The target was a PDZ domain from rat MAGI-1 (membrane-associated guanylate kinase, WW and PDZ domain-containing protein 1). Its site comprised the groove between a strand and a helix, together with neighbouring loops and a second, short helix.

Target sequence: DIFLWRKETGFGFRILGGNEPGEPIYIGHIVPLGAADTDGRLRSGDELICVDGTPVIGKSHQLVVQLMQQAAKQGHVNLTVRR

The binder was a nanobody of 123 residues, starting from this sequence: QLQLVESGGGLVQAGGSLRLSCTASGFANTMGWFRQGPGKEREFVASISRSGGSTNYADSVKGRFTISRDNAKNTLYLQMNSLKSEDTAVYYCAAVTVRRKVSDWSRDVEVYWGKGTRVTVSS

Here is the predicted structure of the unmutated complex.
């Protein structure tokens, strides 16, 4: 798991994919000096497989956005990725 | 456009100290330092929030480097102690401003970079 606190720039990454059946959801742009960047474990292109204990393999982009919005309200997130 | 000007780089013997400065032309949220050594990818060194209450350091520099800022002077500092040859690099100042809030978990930001200041650590 990769744990991130929300900072001035949010979590500091974007999500892509999950818009077609079977398309993976993956990490896009990582904001310099943001939470993800300073943690250093996330890489652009990493497949996102779990958000705060909820599996996202095979799920839609919109589900992941909803999970991330909930994580933002709580101020932190646990992510699981595979490379 | 926010302008960042680094200074303080130079030649220093291993074990020595050096203090880098970066003056911004205006307001910035998070500021930080990156470095790029010969033949290496750019790497994160340290960051500091606008309030100064949140700092982060790369593992390779923890305990040796201290980041700070003086918001009245729009100036970022990096105090580098116990320098090692592997610290040889061009050091870049970076600043981030939040342009607008796109969502609660992702922000629309502008990122600004300085031209860099060279630090050479000799044995």
């Amino acid at each position: 798991d990769i744990f991130l606190w929300r900072k001035e720039t949010g979590f500091g990454f974007r999500i892509l994919g999950g818009n077609e059946p079977g398309e993976p959801i993956y990490i896009g742009h990582i904001v310099p000096l943001g939470a993800a960047d300073t943690d250093g474990r996330l890489r652009s292109g990493d497949e996102l497989i779990c958000v705060d204990g909820t599996p996202v393999i095979g799920k839609s982009h919109q589900l992941v956005v909803q999970l991330m919005q909930q994580a933002a309200k709580q101020g932190h997130v646990n992510l699981t990725v595979r490379r | 456009q926010l302008q960042l000007v680094e200074s303080g780089g130079g030649l220093v013997q291993a074990g020595g100290s050096l203090r880098l400065s970066c003056t911004a032309s205006g307001f910035a949220n998070t500021m930080g330092w990156f470095r790029q050594g010969p033949g290496k990818e750019r790497e994160f060194v340290a960051s500091i929030s606008r309030s100064g209450g949140s700092t982060n350091y790369a593992d390779s520099v923890k305990g040796r480097f201290t980041i700070s800022r003086d918001n009245a002077k729009n100036t970022l500092y990096l105090q580098m102690n116990s320098l090692k040859s592997e610290d040889t690099a061009v050091y870049y100042c970076a600043a981030v401003t939040v342009r607008r809030k796109v969502s609660d978990w992702s922000r629309d930001v502008e990122v600004y970079w300085g031209k860099g200041t060279r630090v050479t650590v000799s044995s």

All structures and outcomes here were computed, and none was tested experimentally. Residues are numbered sequentially along each chain, without an antibody numbering scheme. Each candidate was made from the running best, initially the starting design, and compared with it.

With T30I, computed binding went down. The binder's Thr30 had hydrogen-bonded to target Glu8 and rested against Leu33, whereas the mutant could not be placed reliably. Isoleucine lacks a hydroxyl, which may explain the loss.

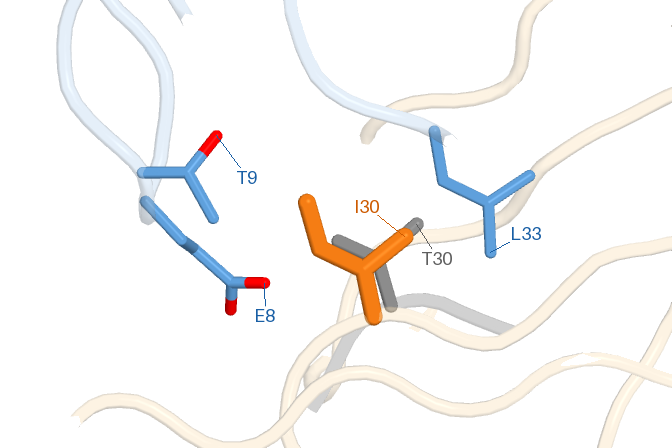
T30I is shown near target Glu8, Thr9 and Leu33, with the old side chain gray, the new one orange and target residues blue. In every panel, a dashed line is a polar contact in that particular model; only those that persist from model to model count as bonds in the text.

W105M also lowered computed binding. The binder's Trp105 had lain in the groove against target Phe11, Phe13, Arg14, Ile15, Met68 and Gln69. Methionine gave no dependable pose, perhaps because a flexible chain could not replace a broad ring.

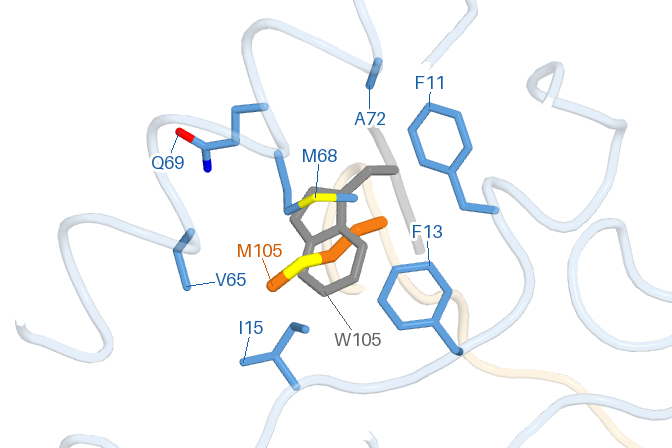
W105M is shown with target Phe11, Ile15, Met68 and Gln69.

S106Y raised computed binding and became the running best. The binder's serine had only grazed target Phe13 and Arg14; tyrosine lay against both and reached His29 and Val31, probably benefiting from covering this strand surface. Backbone hydrogen bonds also formed from binder Trp105 to target Gly12 and from binder Arg107 to target Thr9, although some contacts with target Leu33 and Glu8 disappeared.

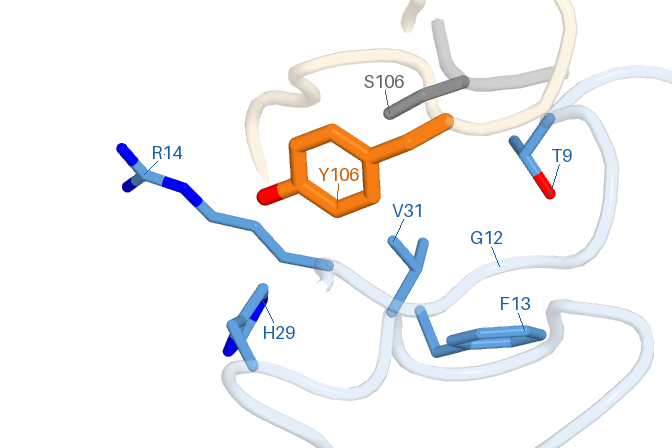
S106Y is shown with target Phe13, Arg14, His29 and Val31.

A95L sent computed binding down. The binder's alanine had brushed target Leu33, but leucine found no lasting contact, and hydrogen bonds from the binder's Thr30 backbone to target Glu8 and from binder Ser54 to target Lys7 were lost. The added bulk may have displaced nearby binder loops.

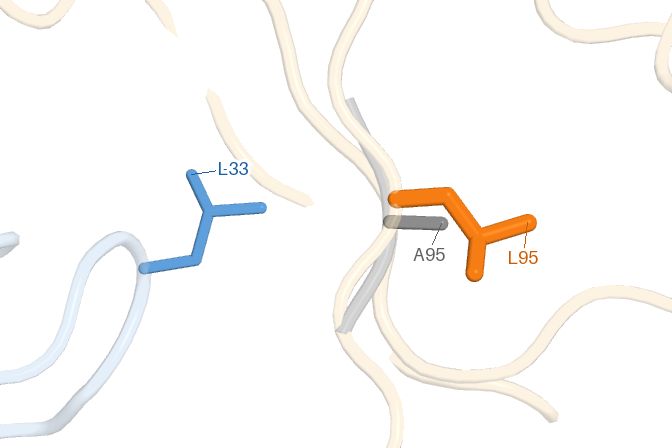
A95L is shown beside target Leu33.

Together, S54V and V109E lowered computed binding sharply. Binder Ser54 had hydrogen-bonded to target Lys7, and binder Val109 had touched target Val31; the double mutant had no reliable pose. Either removing a hydroxyl or putting a charge against a nonpolar side chain could have been responsible.

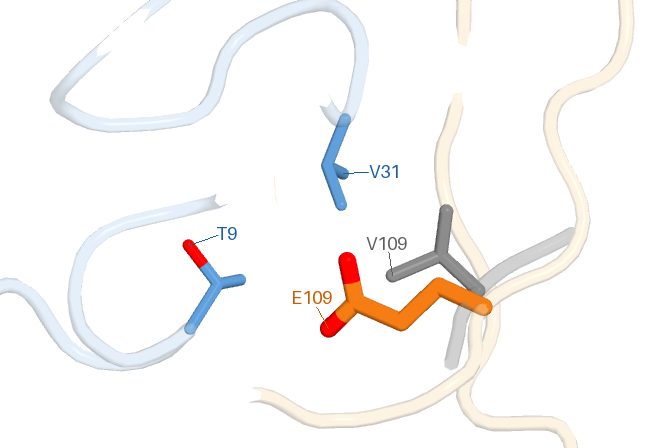
V109E is shown with target Thr9 and Val31.

With R107Y, computed binding went up greatly, and the mutation was carried forward. The binder's arginine had contacted target Thr9 and shared a backbone hydrogen bond with it. Tyrosine gave up that bond but covered both Thr9 and Gly10. Glycine leaves the backbone exposed, so a flat ring plausibly suited this target loop.

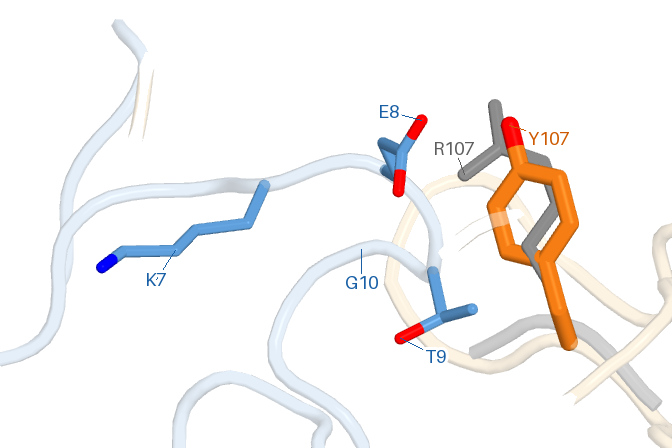
R107Y is shown along target Lys7, Glu8, Thr9 and Gly10.

W105L brought a large fall in computed binding. Leucine kept the binder's backbone hydrogen bond to target Phe11 and touched Met68 and Gln69, but lost the bond to Gly12 and the packing against Phe11, Ile15 and Val65. As with methionine, hydrophobic character alone seemed insufficient for the groove.

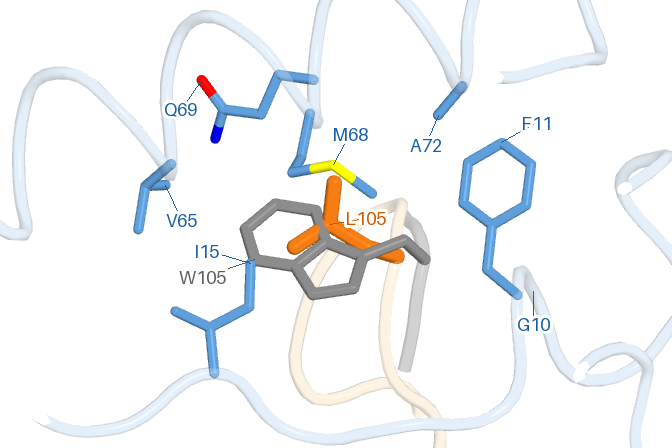
W105L is shown with target Phe11, Ile15, Val65 and Met68.

N56D moved computed binding up, joining S106Y and R107Y in the running best. The binder's aspartate retained asparagine's contact with target Thr38 and added a salt bridge to Lys7. The two side chains are nearly the same size, so the new charge was the likely benefit.

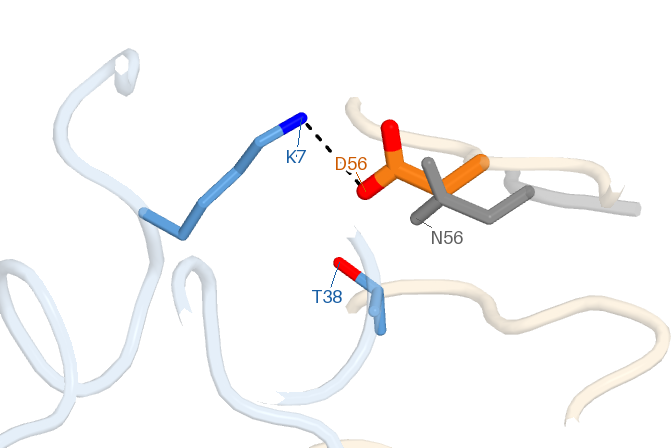
N56D is shown with target Lys7 and Thr38.

Y106E drove computed binding far down. The binder's glutamate touched target Arg14 and formed a salt bridge with it, but abandoned Phe13, His29 and Val31. Binder Trp105 also lost its backbone bond to target Gly12. A charge pair apparently could not repay the loss of the ring's coverage.

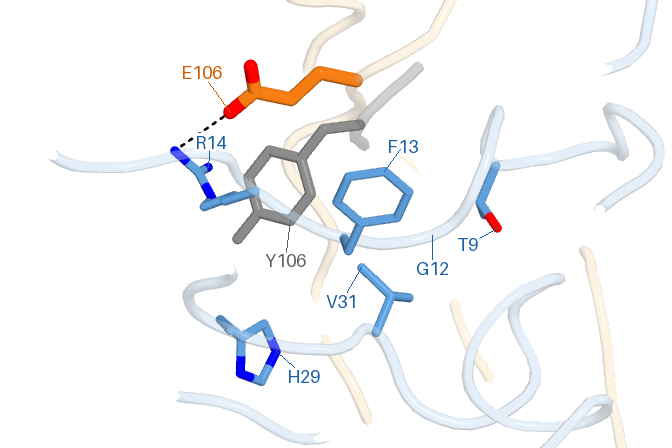
Y106E is shown with target Phe13, Arg14, His29 and Val31.

Y106D likewise cut computed binding steeply. The shorter aspartate made a salt bridge to target Arg14 with none of tyrosine's packing, and the bond to target Gly12 again vanished. Both acids thus suggested that shape mattered more here than complementary charge.

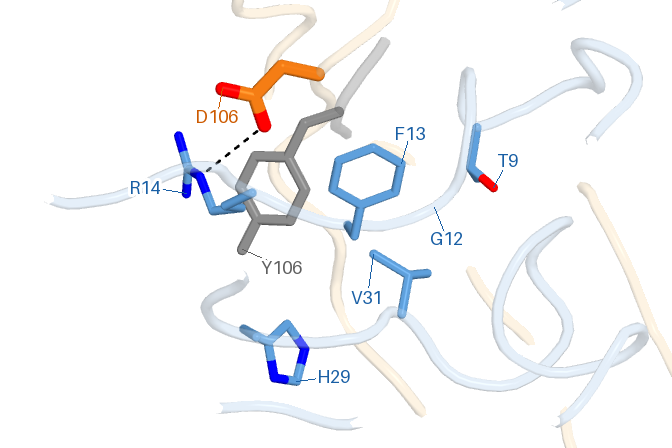
Y106D is shown with target Gly12, Phe13, Arg14, His29 and Val31.

S54E left computed binding about level and was not retained. In the running best, binder Ser54 only skimmed target Lys7; glutamate lay against it and hydrogen-bonded to the backbone of target Glu8. The cost of ordering and desolvating a long, charged side chain may have offset these contacts.

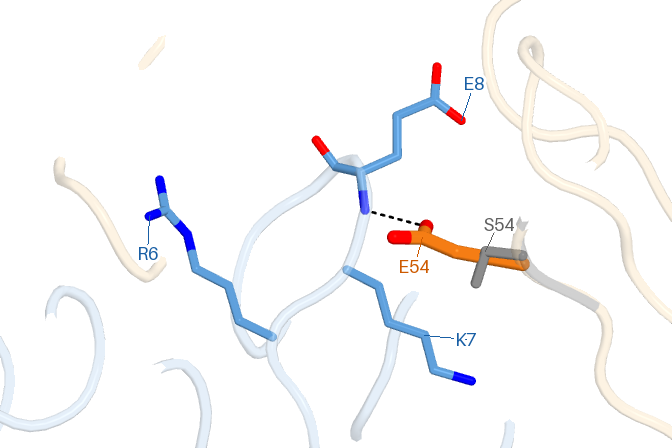
S54E is shown with target Arg6, Lys7 and Glu8.

The reversion Y107R took computed binding a long way down. Arginine recovered its backbone bond to target Thr9 but left Gly10, and a renewed hydrogen bond from binder Ser54 to target Lys7 did not compensate. This supported the inference that covering the loop was worth more than the backbone bond.

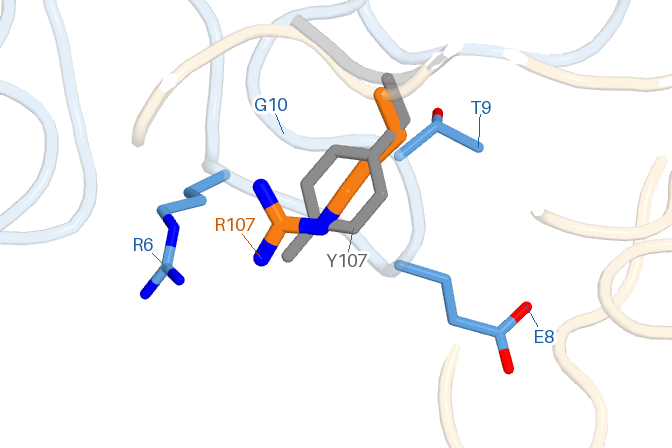
Y107R is shown with target Arg6, Glu8, Thr9 and Gly10.

When W105Y was paired with Y106D, computed binding dropped heavily. Binder Tyr105 touched target Phe11, Met68 and Gln69 but lacked tryptophan's contacts with Gly12, Ile15 and Val65, while binder Asp106 held only its salt bridge to target Arg14. Since Y106D alone had caused a large fall, this candidate said little about W105Y.

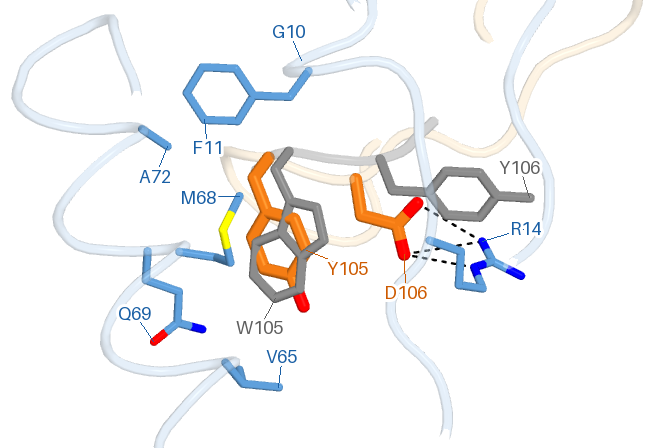
W105Y and Y106D are shown with target Phe11, Arg14, Met68 and Gln69.

T30N with Y107S also lowered computed binding greatly. Binder Asn30 stayed against target Leu33 and bonded to its backbone, but lost threonine's hydrogen bonds to target Glu8, and binder Arg50 lost its Glu8 bond too. Binder Ser107 touched target Thr9 without reaching Gly10. Both positions gave up contacts with the same loop, so the blame could not be divided.

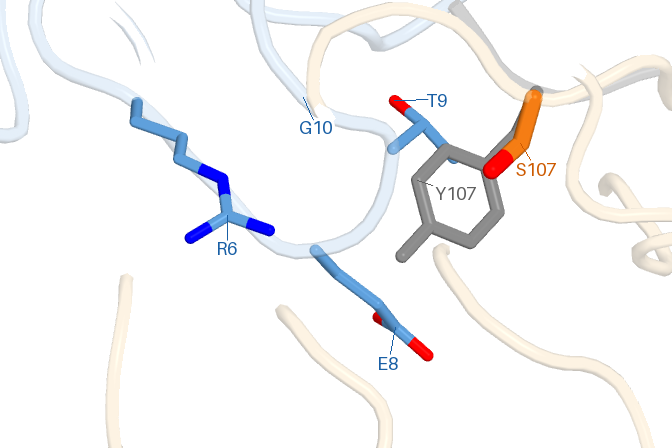
Y107S is shown with target Glu8, Thr9 and Gly10.

With Y107T, computed binding went down. Threonine contacted target Thr9 but not Gly10, probably for want of reach, and binder Phe44 came away from target Leu33. The contacts did not explain why this fall was smaller than with arginine.

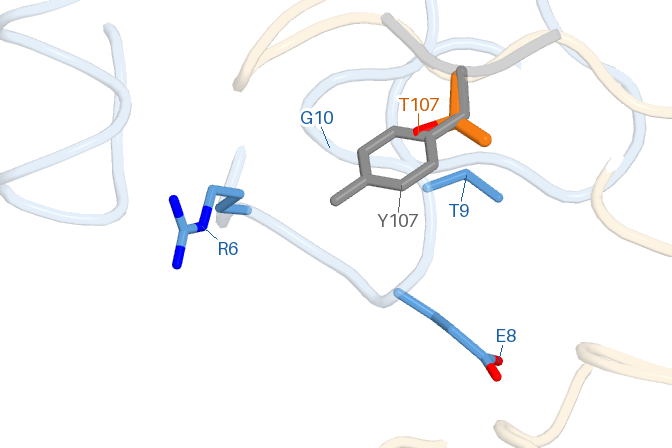
Y107T is shown with target Arg6, Thr9 and Gly10.

A95R reduced computed binding sharply. Alanine's faint contact with target Leu33 disappeared, and arginine made no stable replacement. So small a contact change did not account for the result, though leucine and arginine may both have been too bulky for this spot in the binder.

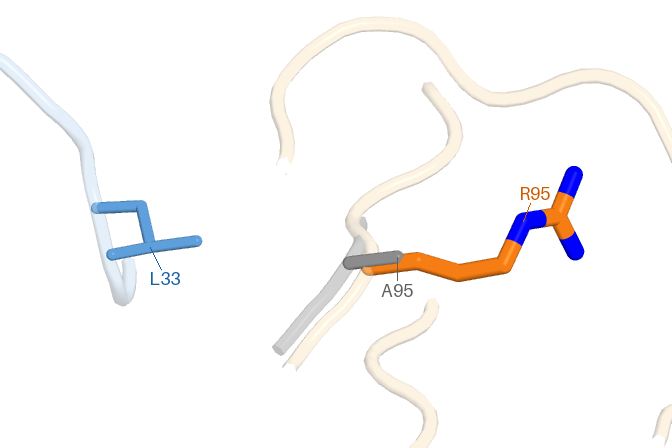
A95R is shown beside target Leu33.

Combining V98I and W105Y raised computed binding, and both entered the running best. Binder Tyr105 kept the backbone bond to target Phe11 and the packing against Phe11, Ile15 and Met68. It lost target Gly12 and Val65 but gained contact with Arg14 and a hydrogen bond to the Ile15 backbone, plausibly through its hydroxyl. Binder Ile98 grazed target Glu8 and Thr9, where valine had grazed only Thr9. Elsewhere, binder Ser103 bonded to target Gln69, and binder Val109 met target Thr9. The contacts changed more at position 105, but neither mutation was tried alone, so the gain belonged to the pair.

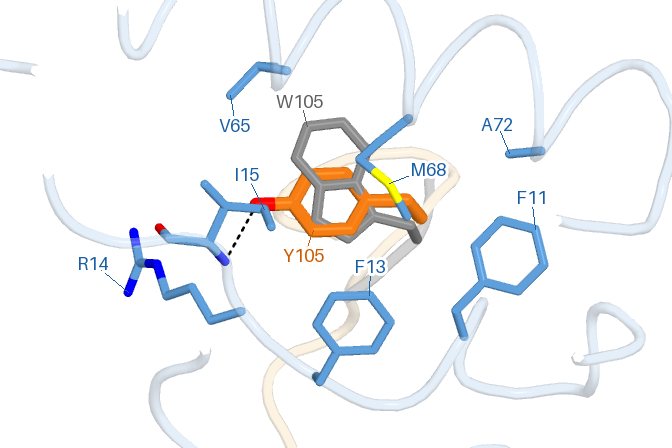
W105Y is shown with target Phe11, Arg14, Ile15 and Met68.

Y107E pushed computed binding far down. Binder Tyr107 had by now been hydrogen-bonding to target Arg6 as well as covering Thr9 and Gly10; glutamate kept only Thr9. Neighbouring binder contacts with target Gln69, Arg14 and Thr9 also went, suggesting that the ring helped position its whole loop.

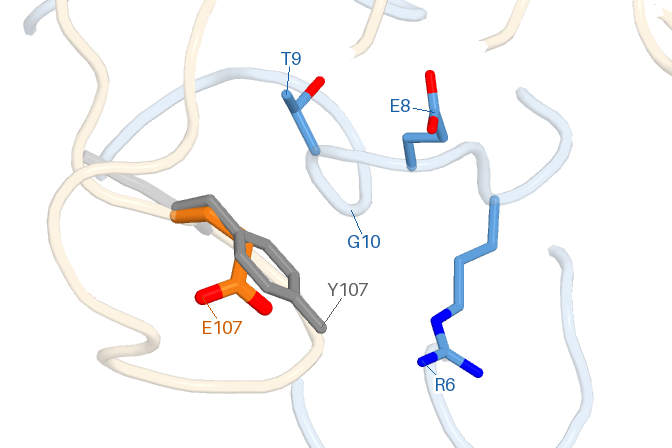
Y107E is shown with target Arg6, Thr9 and Gly10.

D56N together with Y106D produced a large drop in computed binding. Binder Asn56 kept target Thr38 but lost the Lys7 salt bridge, and binder Asp106 again traded broad packing for a salt bridge to target Arg14. Binder Tyr105 also lost its bond to target Ile15. Earlier single mutations had favored Asp56 and Tyr106, so both changes probably contributed.

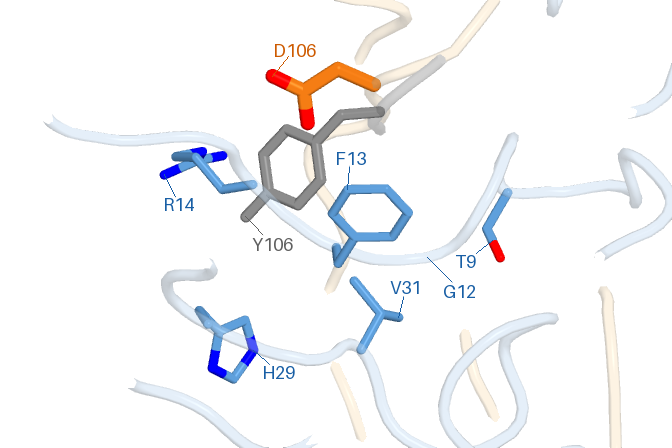
Y106D is shown with target Phe13, Arg14, His29 and Val31.

The best design overall carried N56D, V98I, W105Y, S106Y and R107Y. Its computed binding was far above that of the starting design, and its interface was predicted with confidence.

Best sequence: QLQLVESGGGLVQAGGSLRLSCTASGFANTMGWFRQGPGKEREFVASISRSGGSTDYADSVKGRFTISRDNAKNTLYLQMNSLKSEDTAVYYCAAVTIRRKVSDYYYDVEVYWGKGTRVTVSS

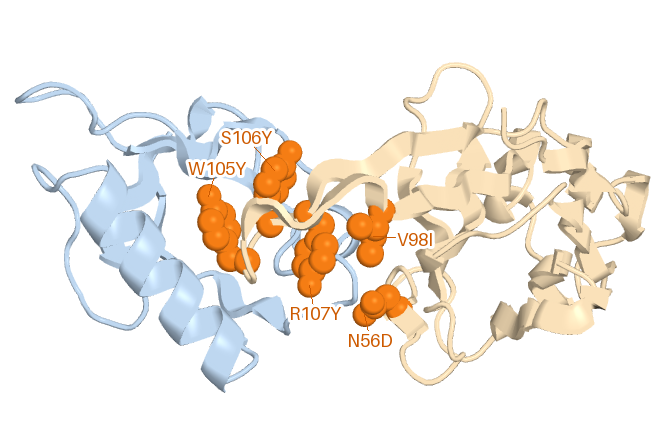
The whole complex is shown with the target pale blue, the binder pale orange and the side chains that differ from the start as orange spheres.

For this target, the predictions favored consecutive aromatic side chains at binder positions 105 to 107. Position 105 needed a ring in the groove by target Phe11, Ile15 and Met68, either tryptophan or, alongside binder Ile98, tyrosine. Tyrosine at 106 covered target Phe13, Arg14, His29 and Val31, and tyrosine at 107 lay over target Thr9 and Gly10. Around this core, the predictions favored aspartate at binder position 56 to pair with target Lys7 and threonine at 30 to hydrogen-bond with target Glu8, while binder position 54 accepted serine or glutamate. They disfavored methionine or leucine at 105, acids at 106 even when a salt bridge formed, the nonaromatic residues tried at 107, and bulky replacements for the binder's Ala95.